# Editing an antibody Fv against a DUF2835 family protein

The target is a DUF2835 family protein from an unclassified Desulfuromonas.

Target sequence: MPRCHFSLHLDRQQFLRYYQGQVQQILVTTEEGMRVQFPAAHLRPFLSERGIQGRFALHYEEGGKLVRLERIV

Starting Fv, numbered sequentially along each chain: VH: QVQLKESGPGLVAPSQSLSITCTVSGLLLENDLWNWVRQPPGKGLEWLGMIRSSGTKNYNSTLKSRLSISKDNSKSQIFLKMNSLQTIDDARYYCVRDGEFGVGFEYWGQGTLVTVSA VL: QAVVTQESALTTSPGETVTLTCRSSTGAIKHTTVVNWVQEKPDHLFTGLIGATSNRAPGVPARFSGSLIGDKAALTITGAQTEDEAIYFCALNLGKESVFGGGTKLTVL

Backbone model:
Amino acid sequence: MPRCHFSLHLDRQQFLRYYQGQVQQILVTTEEGMRVQFPAAHLRPFLSERGIQGRFALHYEEGGKLVRLERIV
Amino acid sequence: QVQLKESGPGLVAPSQSLSITCTVSGLLLENDLWNWVRQPPGKGLEWLGMIRSSGTKNYNSTLKSRLSISKDNSKSQIFLKMNSLQTIDDARYYCVRDGEFGVGFEYWGQGTLVTVSA
Amino acid sequence: QAVVTQESALTTSPGETVTLTCRSSTGAIKHTTVVNWVQEKPDHLFTGLIGATSNRAPGVPARFSGSLIGDKAALTITGAQTEDEAIYFCALNLGKESVFGGGTKLTVL
């Protein structure tokens, strides 16, 4: 199953702007240098007092459909 | 107010190199990804490449052997160098910065016209 | 190299809804594909309107919206105004590169 990795560092206020419906998709640059987007709602399980912090794996089907988002560290 | 201003040579002889400087002024938001884009006379837009604040670079694969993008953070400048120019490289060249929250190509300079002639 | 195709020209009237489309030669635009929309006004006045398919830039009027429709990306202007007369480009992030469409000249009469 294809996957890619990215790092994300958003404080709570930055993330809330995505979540409150003004910004629906989040754009990341993968470690391979690709620009990809996915629904910001997939980040909700990872929200803490420090916002969204970590390195993530984005798992998708070969057709590009998102399967899941996983925090690695 | 954010401003991007390109400064280039105007006229370049065939087979010579082009160097353009983009000077950035004003308060910019957290996104610091800079693009170079060109528009040949009467034609559409062509993306040339980008540089992030981290130094990561990506180039248009059809042109990458002739392109070099760099920056000097202390001078708030981004640079484009393009080698081996021919008349097909006639265009207005733009420095373009991404905006916040995934809005690509949000802030544009006025562009600088480059003409390649013998 | 991928080719991104847009309508060359569209005409609308004030108050009408108009939709501009953006198609990739590589096939249906995927939900993970970053889509940007850029407006060009005279003389060479460019500004980004929408990124990540549907995120409006600050200050962009709510009448502008972006979406995927079928295999294409779309920019919809709901209640077009005379100042919306401009050339509109889409750009797709395909792999590590961005590819612009040819642009759509929108006329508002």

All structures and binding effects described here are computed rather than measured.

## 1. VL Thr32Ser and Val35Leu

VL Thr32, in CDR-L1, pairs backbone to backbone with target Gln37, which VL Val35 only grazes. The prediction flags Thr32Ser with Val35Leu as possibly neutral for affinity, and the starting Fv remains the working design. Ser32 keeps the hydrogen bond and touches target Gly64, while Leu35 stays peripheral. A main-chain bond can plausibly survive such a side-chain swap.

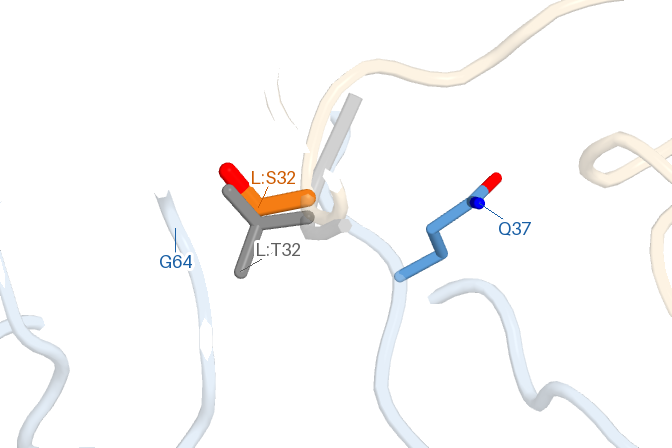
VL Thr32Ser beside target Gln37 and Gly64, with the old side chain gray, the new one orange and target residues blue. The close-ups each come from a single predicted structure, whose polar contacts are dashed; some don't hold up in repeat predictions, and the text doesn't count them.

## 2. VH Val103Gly

VH Val103, in CDR-H3, has no lasting contact with the target. The predicted outcome of Val103Gly is no change in affinity, and valine stays. Glycine makes no steady contact either, so there is probably little to lose by removing the side chain.

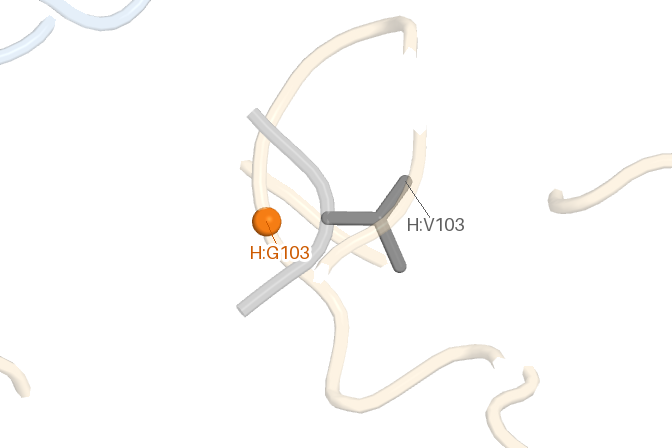
VH Val103Gly, with no target residue close enough to draw.

## 3. VL Thr33Ala and Thr53Ile

Target Gln37 hydrogen-bonds with the backbone of VL Thr33 and with VL Thr53 in CDR-L2. With Thr33Ala and Thr53Ile together, the predicted strength of binding shrinks, and both are dropped. The complex cannot be modelled reliably. Isoleucine lacks a hydroxyl to offer the glutamine, but either edit could be responsible.

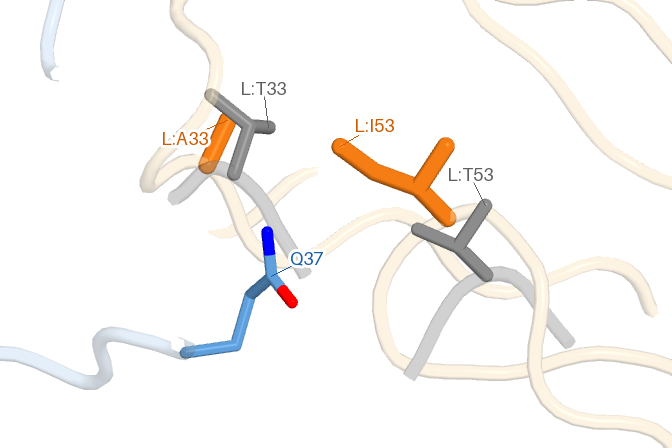
VL Thr53Ile and Thr33Ala near target Gln37.

## 4. VL Thr33Ser and Lys96Met

VL Lys96, in CDR-L3, hydrogen-bonds to the backbone of target Glu32 and rests against target Met34, while VL Thr33 bonds to target Gln37. Computed against the working design, Thr33Ser with Lys96Met is negative for binding and is set aside. No dependable structure emerges, and this design cannot separate losing threonine's methyl group from losing lysine's amine.

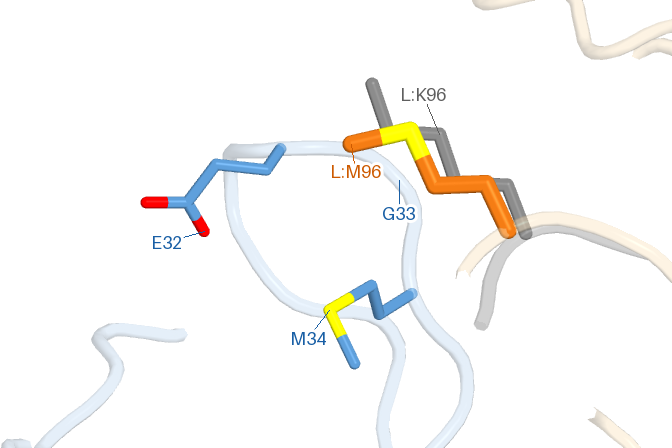
VL Lys96Met near target Glu32, Gly33 and Met34.

## 5. VL Lys96Arg

This edit changes only the lysine lying by target Glu32 and Met34. For Lys96Arg, predicted affinity stays level with the working design, which keeps lysine. Arginine gives up the Met34 contact but still bonds to the Glu32 backbone, and VL Val34 now touches target Arg35. Either long, positive hydrogen-bond donor seems to serve.

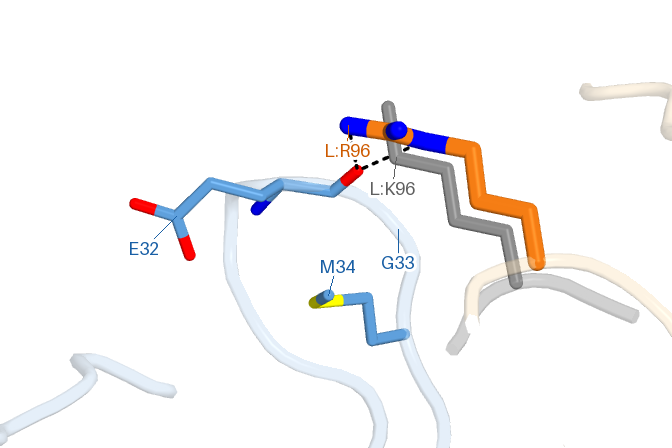
VL Lys96Arg near target Glu32, Gly33 and Met34.

## 6. VL Asn55Ile and Lys96Arg

VL Asn55, in CDR-L2, touches target Val23 and hydrogen-bonds to the backbone of target Gln24 and Gln25; VL Lys96 reaches target Glu32 and Met34. Modelling flags a possible affinity loss for Asn55Ile with Lys96Arg, and neither is kept. The new contacts are too uncertain to describe. Since Lys96Arg alone appears neutral, suspicion falls on isoleucine, whose side chain cannot form hydrogen bonds.

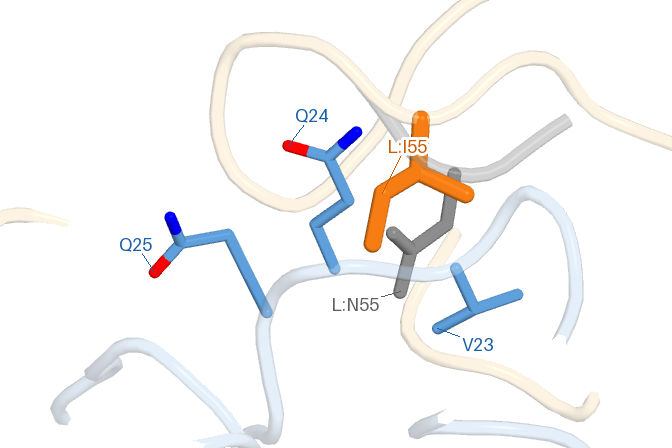
VL Asn55Ile near target Val23, Gln24 and Gln25.

## 7. VH Gly102Pro with VL Thr33Ser and Lys96Ile

VH Gly102 brushes target Leu27, VL Thr33 bonds to target Gln37, and VL Lys96 meets target Glu32 and Met34. The predicted outcome of replacing all three is a loss of affinity, so the working design stands. No trustworthy binding geometry results. Proline may strain CDR-H3 and isoleucine cannot replace lysine's hydrogen bond, but no edit can be singled out.

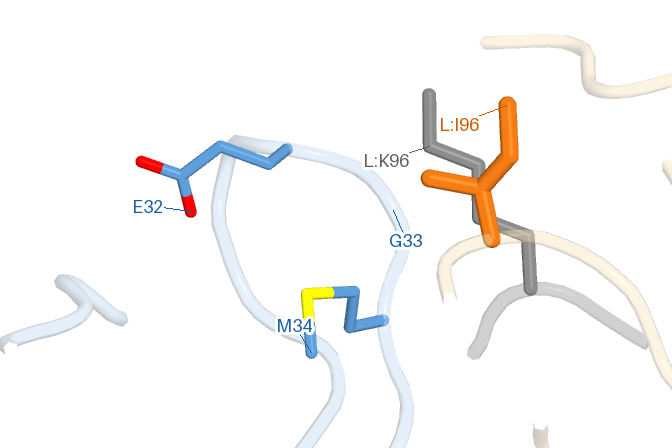
VL Lys96Ile near target Glu32, Gly33 and Met34.

## 8. VL Thr32Ile

VL Thr32 engages the target only through its backbone bond with target Gln37. For Thr32Ile, the predicted strength of binding grows, and the edit enters the working design. Isoleucine preserves that bond and nestles against target Val36, Tyr60 and Gly64. It probably covers a nonpolar patch that the smaller, polar threonine and serine leave largely unused.

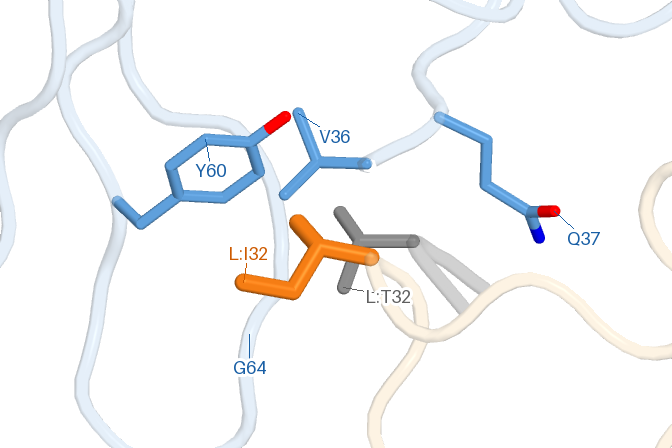
VL Thr32Ile with target Val36, Gln37, Tyr60 and Gly64.

## 9. VH Phe101Tyr

VH Phe101, in CDR-H3, lies against target Arg17, Tyr18 and Val23. Computed against the working design, Phe101Tyr is flat for binding and is not adopted. Tyrosine still contacts Arg17 and Tyr18 and adds a hydrogen bond to Arg17, but leaves Val23. The gain and loss may cancel.

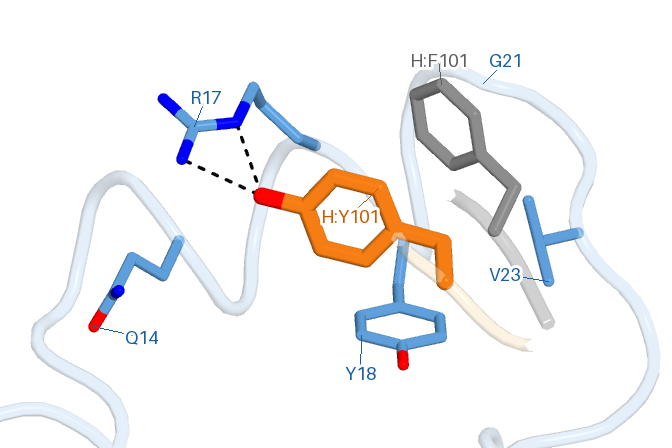
VH Phe101Tyr with target Gln14, Arg17, Tyr18, Gly21 and Val23.

## 10. VL Thr33Ser

VL Thr33, whose backbone bonds to target Gln37, is now edited alone. For Thr33Ser, predicted affinity falls relative to the working design, and threonine stays. Serine retains the bond and VL Val34 picks up target Arg35, so the contacts do not explain the loss. Threonine's branched side chain may help shape CDR-L1, which would also fit designs 3, 4 and 7.

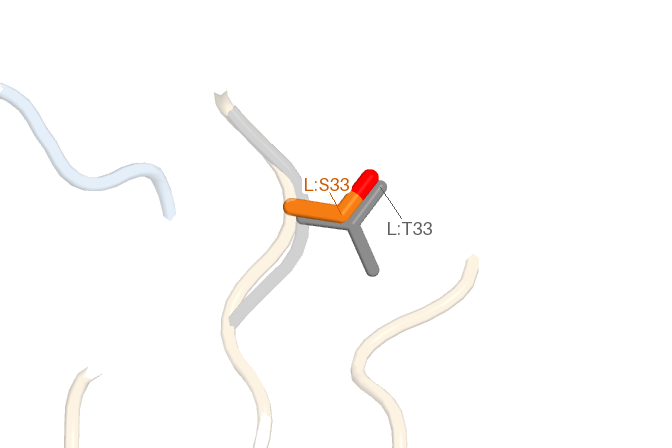
VL Thr33Ser, with no target residue close enough to draw.

## 11. VH Gly99Tyr and Phe101Tyr with VL Lys30Ala

VH Gly99 has no stable target contact, VH Phe101 sits on target Arg17, Tyr18 and Val23, and VL Lys30 leans on target Gly63 and Gly64. The prediction flags a possible affinity gain for the three edits together, and all are carried forward.

VH Tyr101 now lies against target Leu8, Leu10 and Ile26, its backbone bonding to target Tyr18. VH Tyr99 skims target Gln14 and Arg35, and VL Ala30 hardly reaches the glycines. VL Val34 gains contact with target Arg35, while VH Arg52 loses its hydrogen bond to target Thr29. Seating an aromatic ring among hydrophobic strand residues is a plausible source of the gain. Phe101Tyr alone does not reach them, so the move apparently needs one or both companion edits.

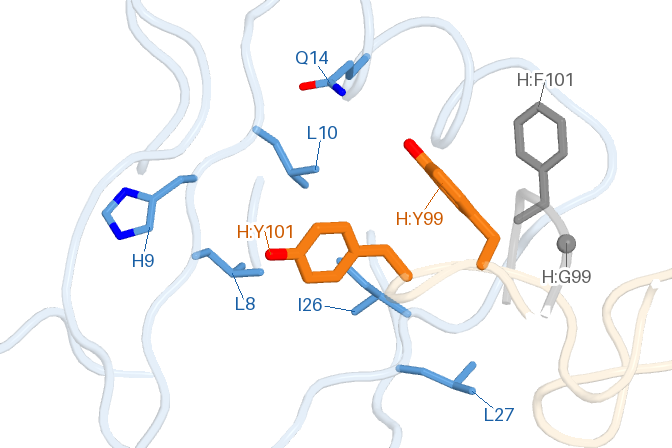
VH Phe101Tyr and Gly99Tyr, with the old binder laid onto the new pose, beside target Leu8, His9, Leu10, Gln14, Ile26 and Leu27.

## 12. VL Ser98Leu

VL Ser98, in CDR-L3, makes no persistent target contact. The predicted outcome of Ser98Leu is unchanged affinity, and serine remains. Leucine likewise finds no partner, which probably explains the result. VL Val34 loses touch with target Arg35 at no evident cost.

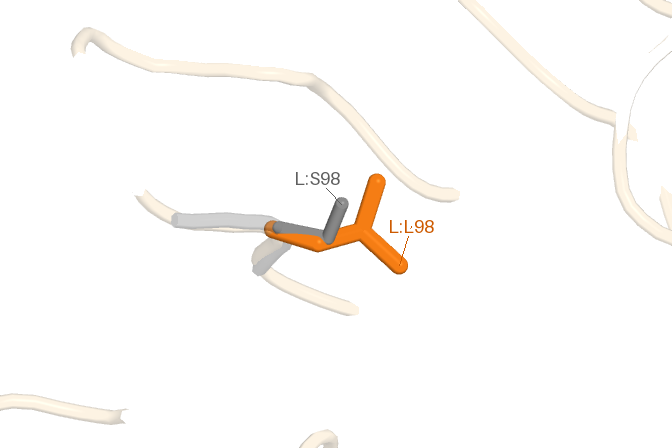
VL Ser98Leu, with no target residue close enough to draw.

## 13. VL Asn55Asp

VL Asn55 touches target Val23 and bonds to the main chain of target Gln24 and Gln25. For Asn55Asp, the modelled strength of binding grows, and the edit joins the working design. Aspartate keeps these interactions and also presses against both glutamines. Elsewhere, VH Tyr101 gains a backbone pairing with target Leu27, while target Arg35 loses its salt bridge to VH Asp98 and its contact with VL Val34. A carboxylate may accept backbone hydrogen bonds better than asparagine's amide, whereas isoleucine's side chain accepts none.

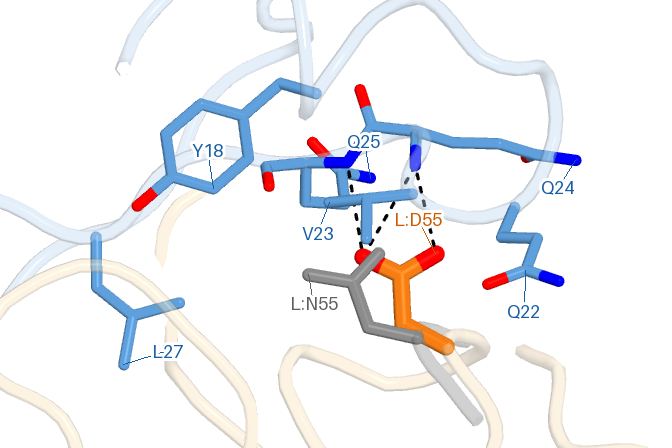
VL Asn55Asp with target Tyr18, Gln22, Val23, Gln24, Gln25 and Leu27.

## 14. VH Tyr99Lys

VH Tyr99 makes only glancing contact with target Arg35. Computed against the working design, Tyr99Lys is negative for binding, and tyrosine stays. The lysine's backbone bonds to Arg35 and the VH Asp98 salt bridge returns, but the new positive charge sits near target Arg17. VH Tyr101 loses its pairing with target Leu27, and VL His31 and Ile32 slip off target Lys65 and Val36, respectively. Charge repulsion may be unsettling the wider interface.

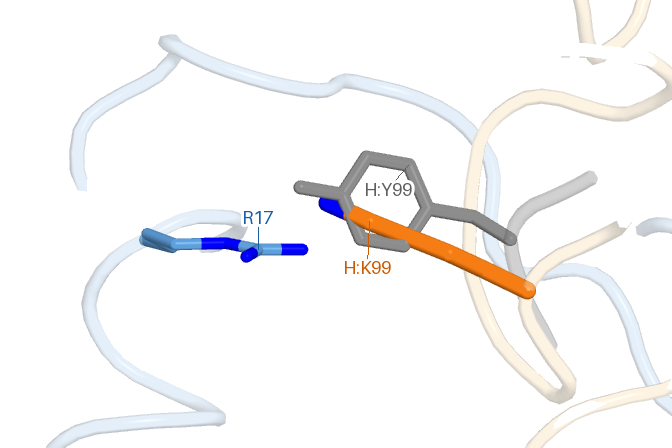
VH Tyr99Lys near target Arg17.

## 15. VH Val103Thr and VL Glu97Asp

Neither VH Val103 nor VL Glu97, in CDR-L3, touches the target consistently. For Val103Thr with Glu97Asp, predicted affinity rises relative to the working design, and both are kept. VH Thr103 now rests on target Leu27 and VH Tyr101 settles against target Tyr18, while VL Asp97 has no steady partner. The contacts suggest a better-seated CDR-H3, though neither edit is tested alone.

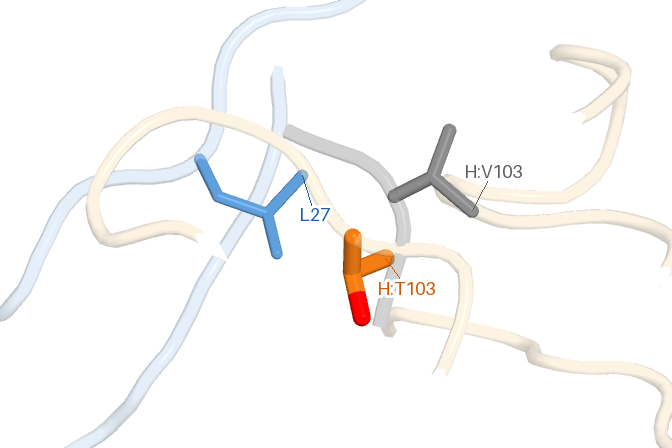
VH Val103Thr near target Leu27.

## The final design and what the target wants

The best design overall carries VH Gly99Tyr, Phe101Tyr and Val103Thr with VL Lys30Ala, Thr32Ile, Asn55Asp and Glu97Asp. It is predicted to bind far better than the starting Fv, with moderate confidence in the modelled interface.

Final sequence: VH: QVQLKESGPGLVAPSQSLSITCTVSGLLLENDLWNWVRQPPGKGLEWLGMIRSSGTKNYNSTLKSRLSISKDNSKSQIFLKMNSLQTIDDARYYCVRDYEYGTGFEYWGQGTLVTVSA VL: QAVVTQESALTTSPGETVTLTCRSSTGAIAHITVVNWVQEKPDHLFTGLIGATSDRAPGVPARFSGSLIGDKAALTITGAQTEDEAIYFCALNLGKDSVFGGGTKLTVL

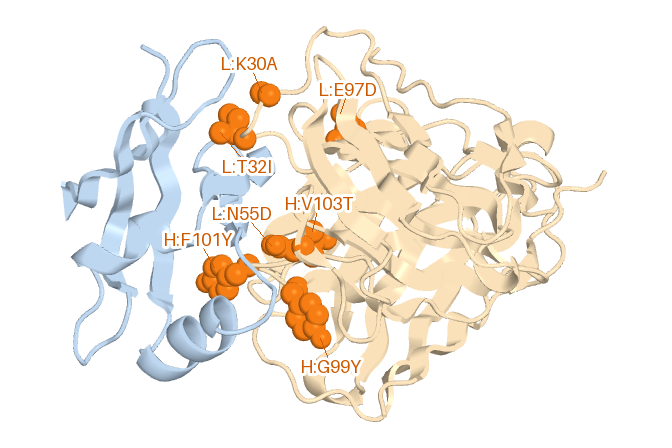
The final complex, with the target pale blue, the binder pale orange and side chains that differ from the start as orange spheres.

The predictions favor a binder that holds target Gln37 through the CDR-L1 backbone and VL Thr53, and that covers the target's nonpolar patches. Isoleucine at VL 32 suits target Val36 and Tyr60. Tyrosine at VH 101 suits target Leu8, Leu10 and Ile26 when accompanied by VH Tyr99 and VL Ala30. VH Thr103, introduced with VL Asp97, joins VL Val34 on target Leu27.

Along the target's exposed backbone, they favor polar partners: aspartate at VL 55 for target Gln24 and Gln25, and lysine or arginine at VL 96 for target Glu32. They disfavor trimming VL Thr33 and placing lysine at VH 99, near target Arg17. Hydrophobic replacements at VL 53, 55 and 96 and proline at VH 102 also look unpromising, although that evidence comes only from combined edits.